# Interface mutations in a designed minibinder against the *Leeia* acyl carrier protein

## The target surface and the starting binder

The binder covers a largely helical surface of its target, the acyl carrier protein from *Leeia*, where oily side chains lie among acidic and polar ones. Proteins of this family carry growing fatty acid chains between enzymes. Structures and outcomes alike are computed by a prediction model, not measured in an assay.

Target sequence: MTDQTILDHIKQILSENFEIEPERVHAGANLFTEFDLDSIDAVELAIGLQKLTGRRIQPQDFKEVRTVGDVIAAVQQLLAA

Starting binder sequence: NNYNSEEVVKLIKDIIELVDRLVREVAKKKPEFADLAIFYRKFVLERIEELKDGEDAKEDLERLKKRAERIADKLLDDQ

On the target, Ile40, Val43, Ala46 and Ile47 offer oily ground, Asp38, Asp41 and Glu44 bring negative charge, and Gln50, Lys51 and Pro59 complete the site. The starting binder meets them with two helices. On helix 2, Phe33, Leu36, Phe39, Tyr40 and Phe43 pack against the target, and Arg47 pairs with Asp38. On helix 3, Arg67 bridges to Asp38 and Asp41, Ile71 and Leu75 rest on Ile47, and Lys74 hydrogen-bonds to Asn17. Each mutant below is built from the best design so far and compared with it.

## Along helix 2

The first mutant has leucine in place of Glu32 and lysine in place of both Phe33 and Leu36. Following these mutations, this binder is predicted to bind the target far less tightly, so the starting design remains the best. There, the backbone of Glu32 hydrogen-bonds to the target's Gln50, Phe33 packs against Ile47, Gln50 and Lys51, and Leu36 covers Ala46, Ile47 and Gln50. The model finds no reliable placement for the mutant, so its new contacts cannot be read. A likely reason is that the lysines put charge where oily side chains were packed.

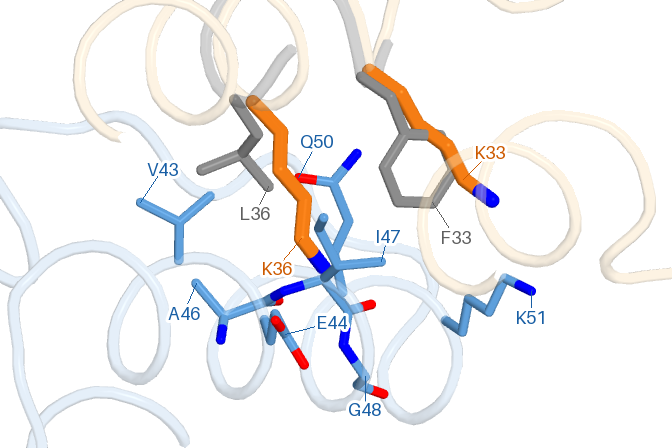
Close-up of lysine in place of Leu36 and Phe33, laid onto the earlier design's pose, with the old side chains gray, the new ones orange and target residues Val43, Glu44, Ala46, Ile47, Gly48, Gln50 and Lys51 blue. Only one of the repeated predictions is pictured each time, with dashes for its possible hydrogen bonds; the text follows the consensus of the predictions, so the two can differ.

The next mutant has glutamine in place of Phe43 and lysine in place of Arg47. From what the model says, this pair likely enhances binding, and both mutations are carried forward. Phe43 packed against the target's Ser39, Ile40 and Val43; Gln43 hydrogen-bonds to Ser39 instead. Lys47 keeps the salt bridge with Asp38 and the packing on Ile40, and the binder's Phe39 now also reaches Val43. Perhaps a polar side chain suits Ser39 better than an aromatic ring, though the two mutations are not tested apart.

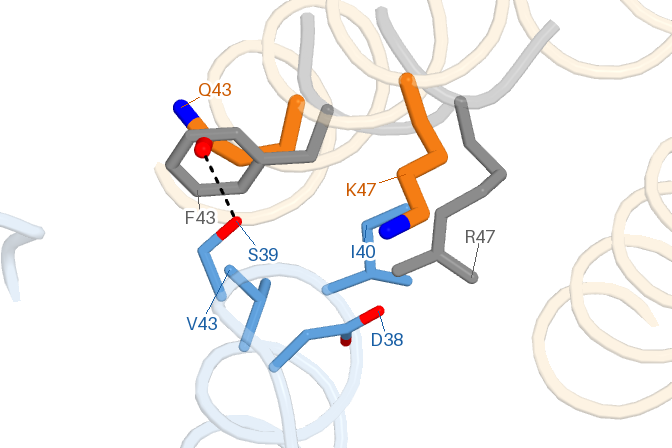
Close-up of glutamine in place of Phe43 and lysine in place of Arg47, with target residues Asp38, Ser39, Ile40 and Val43.

The outcome of histidine in place of Phe33, methionine in place of Leu36 and histidine in place of Phe39 is a large predicted loss of binding to the target, and none is kept. His33 exchanges its packing for a hydrogen bond to Gln50. Met36 leaves Ala46, Ile47, Gln50 and Phe62 for Val43, Gln58 and Pro59, while His39 holds only Pro59. Backbone hydrogen bonds from Glu32 to Gln50 and from Lys74 to Lys51 also disappear. Lys74 gains a salt bridge with Glu44, which probably cannot repay the lost oily packing.

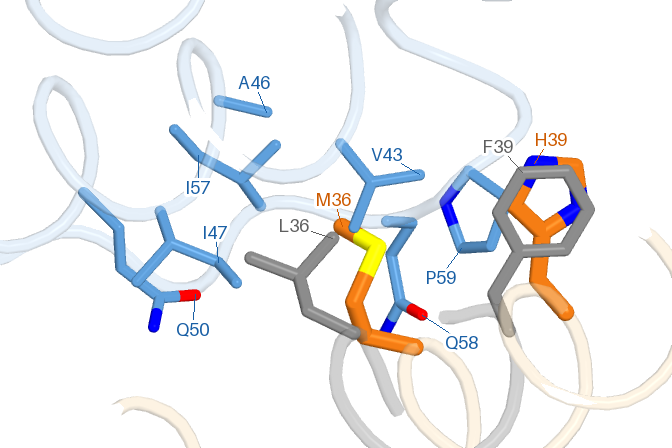
Close-up of methionine in place of Leu36 and histidine in place of Phe39, with target residues Val43, Ala46, Ile47, Gln50, Ile57, Gln58 and Pro59.

## The start of helix 2 and its neighbors

After aspartate in place of Glu32 and lysine in place of Leu64, the predicted affinity for the target is lower, and the best design so far stands. Asp32 keeps the backbone hydrogen bond to Gln50. On helix 3, Leu64 made only slight contact with Ile40, whereas Lys64 packs there and forms a salt bridge with Asp38. Arg67, however, gives up its own bridge to Asp38 and its place on Ile40, and turns to Phe18. The added positive charge may simply compete with Arg67 for the same acid.

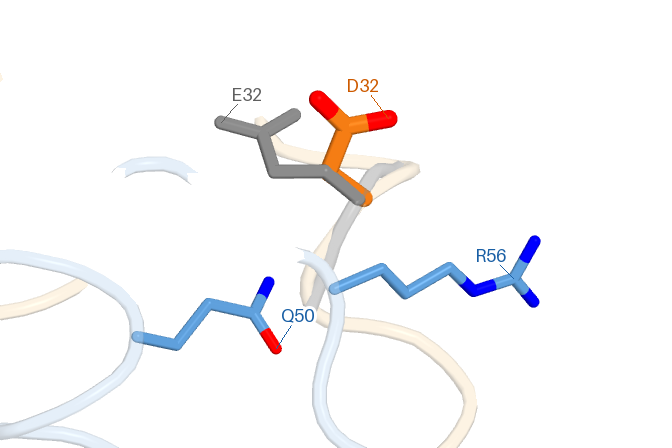
Close-up of aspartate in place of Glu32, with target residues Gln50 and Arg56.

The next mutant carries glutamine in place of Glu32, tyrosine in place of Leu36 and tryptophan in place of Tyr40, and is predicted to underperform the best design so far by a wide margin. Gln32 loses the backbone hydrogen bond to Gln50. Tyr36 gains hydrogen bonds to Gln50 and to the backbone of Ile57, but no longer packs against Ile47 or Phe62. Trp40 covers Ile40 and Val43, as Tyr40 did. Nearby, Phe33 leaves Ile47 and Asp35 loses its hydrogen bond to Gln58. The bulkier ring at position 36 may disturb these neighbors.

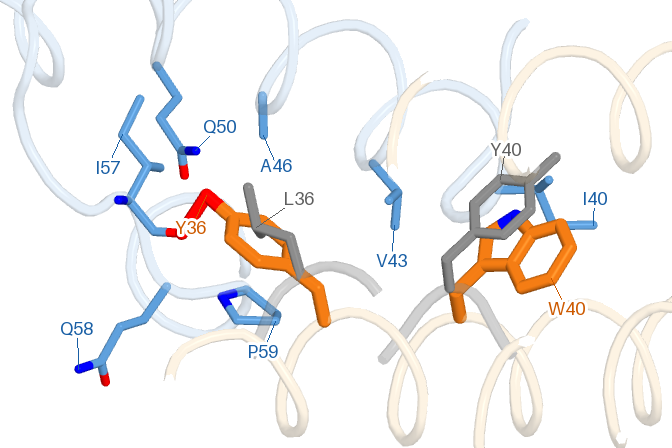
Close-up of tyrosine in place of Leu36 and tryptophan in place of Tyr40, with target residues Ile40, Val43, Ala46, Gln50, Ile57, Gln58 and Pro59.

Following aspartate in place of Glu32, glutamine in place of Phe33 and phenylalanine in place of Asp35, this binder is predicted to bind the target far less tightly, and the mutations are dropped. This time Asp32 loses the backbone hydrogen bond to Gln50. Gln33 only grazes Gln50, where Phe33 had packed against Ile47, Gln50 and Lys51. Phe35 gives up the hydrogen bond to Gln58 for a light touch on Pro59. Leu36 also shifts, from Ala46 and Ile57 toward Val43. The loss of a large oily side chain at position 33 probably contributes.

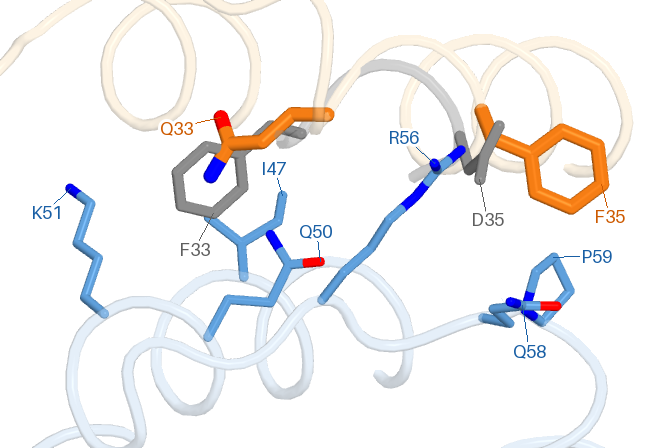
Close-up of glutamine in place of Phe33 and phenylalanine in place of Asp35, with target residues Ile47, Gln50, Lys51, Arg56, Gln58 and Pro59.

From what the model says, lysine in place of Glu32 together with leucine in place of Phe33 likely diminishes binding, and the best design so far is unchanged. Lys32 exchanges the backbone bond to Gln50 for a side-chain hydrogen bond to the backbone of Gly54. Leu33 keeps Gln50 but not Ile47 or Lys51. Leu36 moves from Ile57 toward Val43, and the backbone bond from Lys74 to Lys51 is lost. Leucine, though oily, is smaller than phenylalanine and may cover too little here.

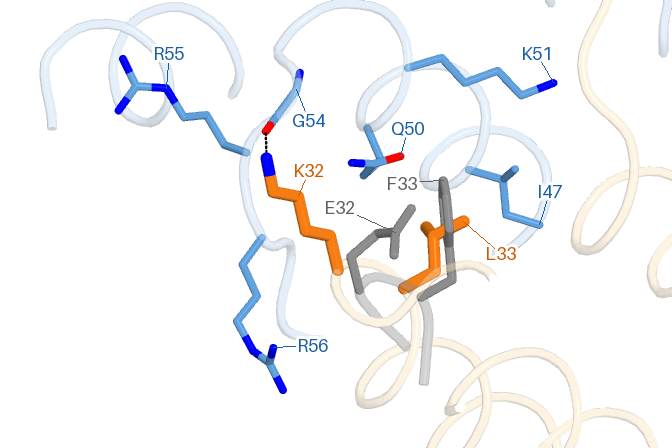
Close-up of lysine in place of Glu32 and leucine in place of Phe33, with target residues Ile47, Gln50, Lys51, Gly54, Arg55 and Arg56.

## The middle of helix 2

The outcome of phenylalanine in place of Leu36 and valine in place of Tyr40 is a predicted loss of binding to the target, so neither is kept. Phe36 holds Ala46 and Ile57 and adds Val43 and Pro59, but leaves Ile47, Gln50 and Phe62. Val40 keeps Val43 and loses Ile40. Asp35, Gln43 and Lys74 gain packing on Pro59, Ile40 and Glu44 respectively, without rescuing the mutant. The larger ring at position 36 may fit less well than leucine.

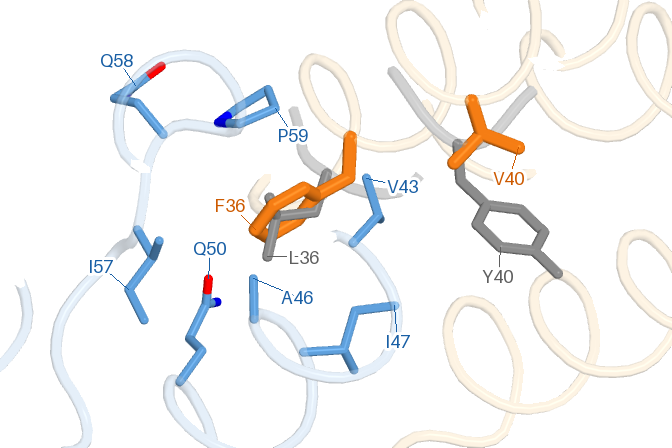
Close-up of phenylalanine in place of Leu36 and valine in place of Tyr40, with target residues Val43, Ala46, Ile47, Gln50, Ile57, Gln58 and Pro59.

After glutamine in place of Pro31, serine in place of Phe33 and histidine in place of Gln43, the predicted affinity for the target is lower, and the mutations are set aside. Gln31, like Pro31, makes only slight contact with Arg56. Ser33 hydrogen-bonds to Gln50 but loses all the packing of Phe33. His43 rests on Ser39 without the hydrogen bond Gln43 made. Glu32 loses its backbone bond to Gln50, while Lys74 gains a salt bridge with Glu44. Serine is probably too small to fill the space of phenylalanine.

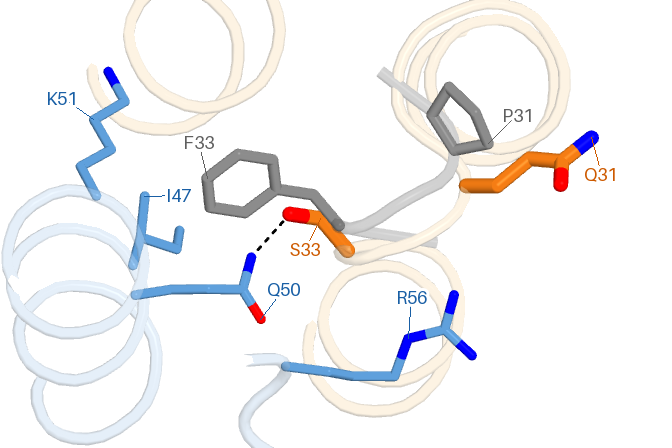
Close-up of serine in place of Phe33 and glutamine in place of Pro31, with target residues Ile47, Gln50, Lys51 and Arg56.

The next mutant carries proline in place of Asp35, glutamine in place of Phe39 and asparagine in place of Asp77, and is predicted to outperform the best design so far. All three mutations are carried forward. Pro35 packs against Gln58, to which Asp35 had hydrogen-bonded. Gln39 keeps Val43 and Pro59 but releases Phe62. Position 77, on helix 3, has no lasting contact before or after. Tyr40 gains Glu44, and Gln43 now packs against Ser39 and Ile40 rather than hydrogen-bonding to Ser39. These exchanges do not clearly explain the gain, nor show which mutation matters.

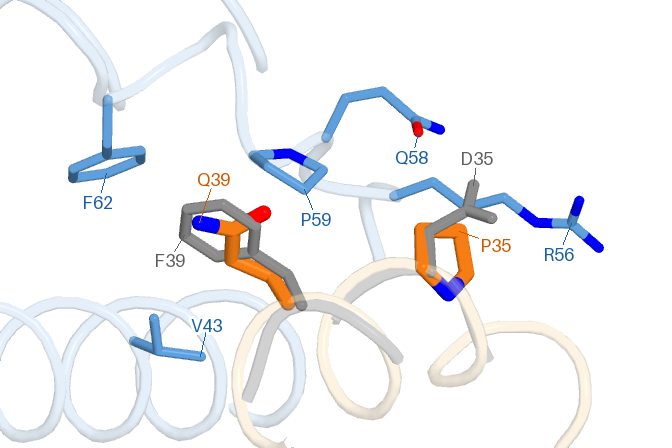
Close-up of glutamine in place of Phe39 and proline in place of Asp35, with target residues Val43, Arg56, Gln58, Pro59 and Phe62.

## Helix 3 beside Glu44 and Ile47

Following lysine in place of Ile71 and phenylalanine in place of Leu75, this binder is predicted to bind the target far less tightly, and the best design so far is retained. Ile71 packed against Glu44 and Ile47, and Leu75 against Ile47. The model cannot place the mutant with confidence, so nothing certain can be said of the new side chains. Lysine may be a poor neighbor for oily Ile47, but the share of each mutation is unknown.

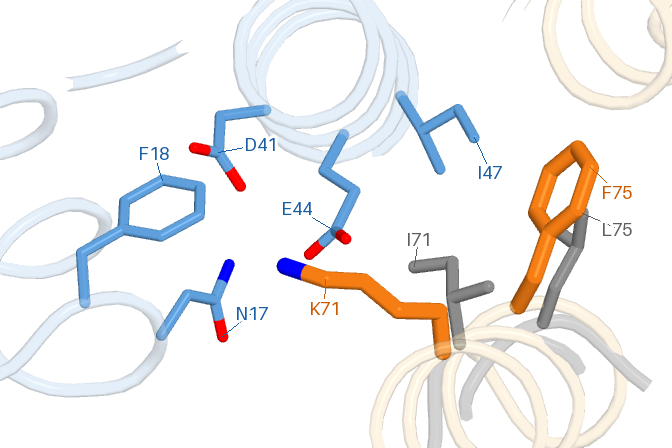
Close-up of lysine in place of Ile71 and phenylalanine in place of Leu75, laid onto the earlier design's pose, with target residues Asn17, Phe18, Asp41, Glu44 and Ile47.

## Helix 2 opposite Ser39, Ile40 and Val43

From what the model says, leucine in place of Tyr40 together with valine in place of Leu51 likely enhances binding, and both are carried forward. Tyr40 packed against Ile40, Val43 and Glu44; Leu40 keeps only Val43. Position 51 has no lasting contact in either design. Elsewhere, Gln43 regains its hydrogen bond to Ser39 and Lys74 forms a salt bridge with Glu44, while Ile71 leaves Ile47. The smaller side chain at position 40 may allow these polar contacts, but the contacts alone do not settle it.

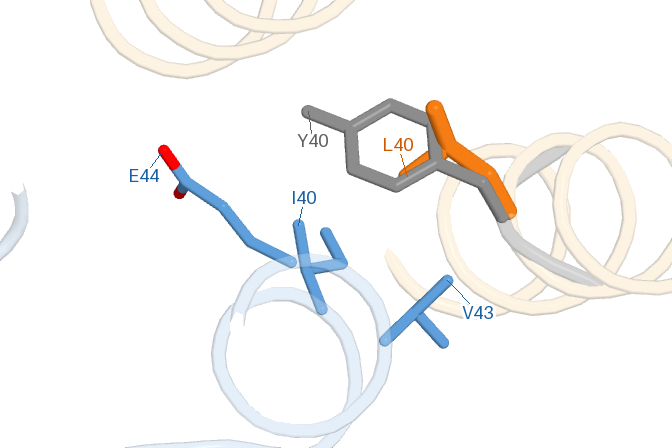
Close-up of leucine in place of Tyr40, with target residues Ile40, Val43 and Glu44.

The outcome of leucine in place of Gln39 and phenylalanine in place of Gln43 is a predicted loss of binding to the target, and both glutamines stay. Leu39 packs against Val43 and Pro59, just as Gln39 did. Phe43 keeps Ser39 and gains Val43, but loses Ile40 and the hydrogen bond to Ser39. That missing polar contact is a plausible reason, since the ring cannot replace it.

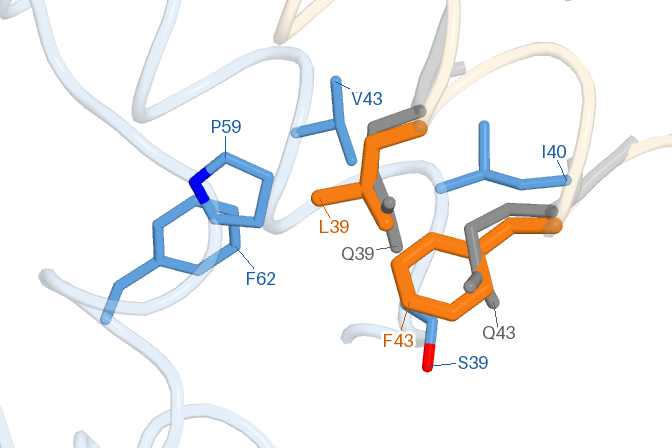
Close-up of phenylalanine in place of Gln43 and leucine in place of Gln39, with target residues Ser39, Ile40, Val43, Pro59 and Phe62.

## Helix 2 from Gln50 to Asp38

After valine in place of Glu32 and phenylalanine in place of Leu36, the predicted affinity for the target is much lower, and the best design so far holds. Val32 loses the backbone bond to Gln50 and the packing on Arg56. Phe36 keeps most of the ground Leu36 covered, giving up Phe62 and adding Val43 and Pro59. Yet Pro35 shifts from Gln58 to Pro59, Leu40 leaves Val43 and Val44 leaves Ile40. The bulk of Phe36 may push these neighbors aside.

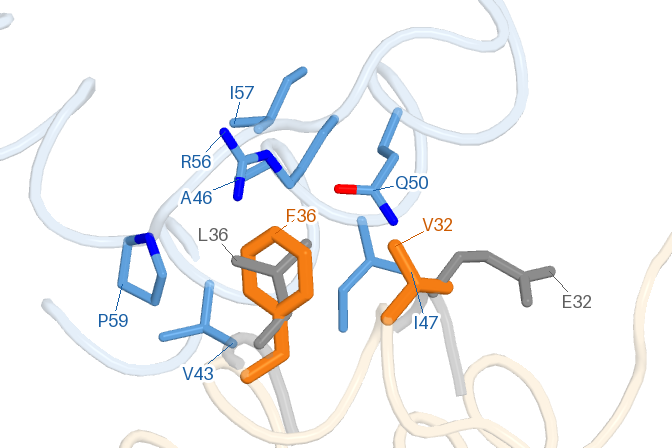
Close-up of phenylalanine in place of Leu36 and valine in place of Glu32, with target residues Val43, Ala46, Ile47, Gln50, Arg56, Ile57 and Pro59.

The next mutant carries asparagine in place of Glu32 and methionine in place of Leu36, and is predicted to underperform the best design so far, which is kept. Asn32 retains the backbone bond to Gln50 and hydrogen-bonds to Arg56. Met36 holds Ile47 and Ile57 and adds Gln58 and Pro59, but loses Ala46, Gln50 and Phe62. New salt bridges join Lys47 to Asp38 and the binder's Asp78 to Lys51, while Gln43 leaves Ile40. With gains and losses so mixed, the contacts do not explain the result.

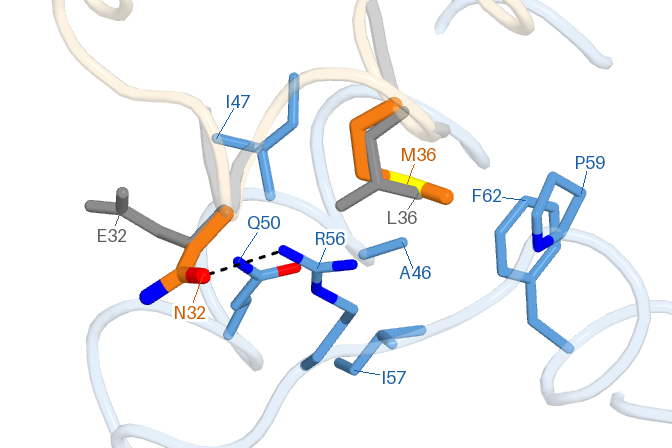
Close-up of methionine in place of Leu36 and asparagine in place of Glu32, with target residues Ala46, Ile47, Gln50, Arg56, Ile57, Pro59 and Phe62.

Following lysine in place of Phe33, leucine in place of Gln43 and isoleucine in place of Leu64, this binder is predicted to bind the target far less tightly, and all three are rejected. Lys33 only brushes Gln50. Leu43 still packs against Ser39 and Ile40 but cannot make the hydrogen bond to Ser39. Ile64 loses even the slight contact Leu64 had with Ile40. Glu32 also loses its contacts with Gln50 and Arg56. Placing a charged side chain where Phe33 packed is a probable contributor.

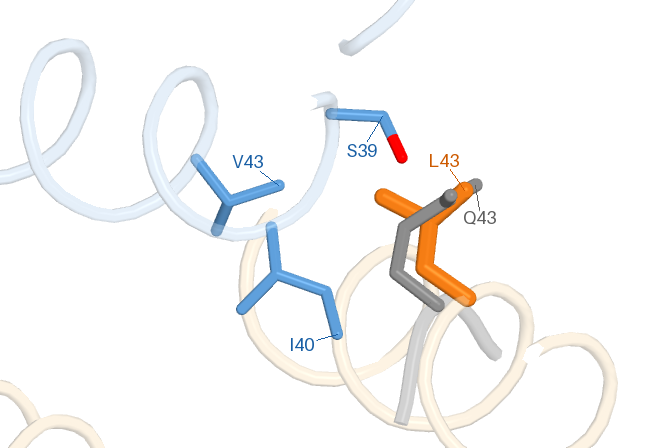
Close-up of leucine in place of Gln43, with target residues Ser39, Ile40 and Val43.

From what the model says, aspartate in place of Phe33 together with glutamate in place of Lys47 likely diminishes binding, and neither is kept. Asp33 hydrogen-bonds to Gln50 but loses the packing on Ile47, Gln50 and Lys51. Glu47 still rests on Ile40, now with its negative charge close to that of Asp38. Leu36 leaves Ile47 and Ile57, and Glu32 loses its backbone bond to Gln50. Repulsion between Glu47 and Asp38 may add to the loss of packing.

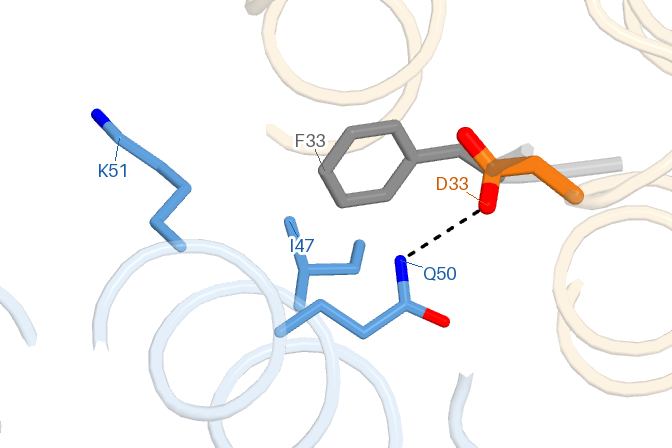
Close-up of aspartate in place of Phe33, with target residues Ile47, Gln50 and Lys51.

## The resulting complex

The overall best is the design that gained Leu40 and Val51, on top of Gln43, Lys47, Pro35, Gln39 and Asn77. It is predicted to bind far better than the starting binder.

Final binder sequence: NNYNSEEVVKLIKDIIELVDRLVREVAKKKPEFAPLAIQLRKQVLEKIEEVKDGEDAKEDLERLKKRAERIADKLLNDQ

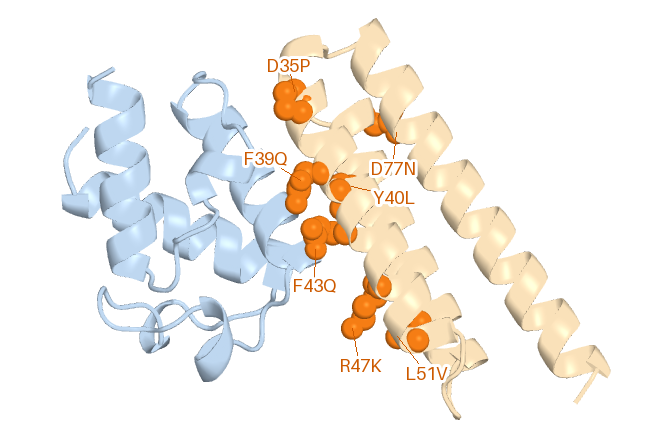
The whole final complex, with the target pale blue, the binder pale orange and the side chains that differ from the start as orange spheres.

## What this target wants from a binder

The predictions favor a large oily side chain at position 33, against Ile47, Gln50 and Lys51. Every replacement of Phe33, whether charged, polar or merely smaller, sits in a losing mutant, though always beside other mutations. They likewise favor leucine at position 36, over Ala46, Ile47, Gln50, Ile57 and Phe62; lysine, methionine, tyrosine and phenylalanine there all accompany losses. Glu32 is also best left alone, but keeping its backbone bond to Gln50 does not by itself save a mutant.

Farther along helix 2, glutamine at position 43 is favored opposite Ser39, while phenylalanine, leucine and histidine fare worse in combination. Leucine at position 40, glutamine at 39 and proline at 35 arrive in improved designs, but their separate effects are unresolved. Near Asp38, a positive side chain at position 47 looks safer than a negative one.

On helix 3, Arg67, Arg70 and Lys74 answer the target's acids Asp38, Asp41 and Glu44, while Ile71 and Leu75, changed only together, seem best left as they are. More positive charge is not automatically better, as Lys64 suggests. Above all, the predictions advise against placing charge in the oily center or trading its packing for a lone hydrogen bond.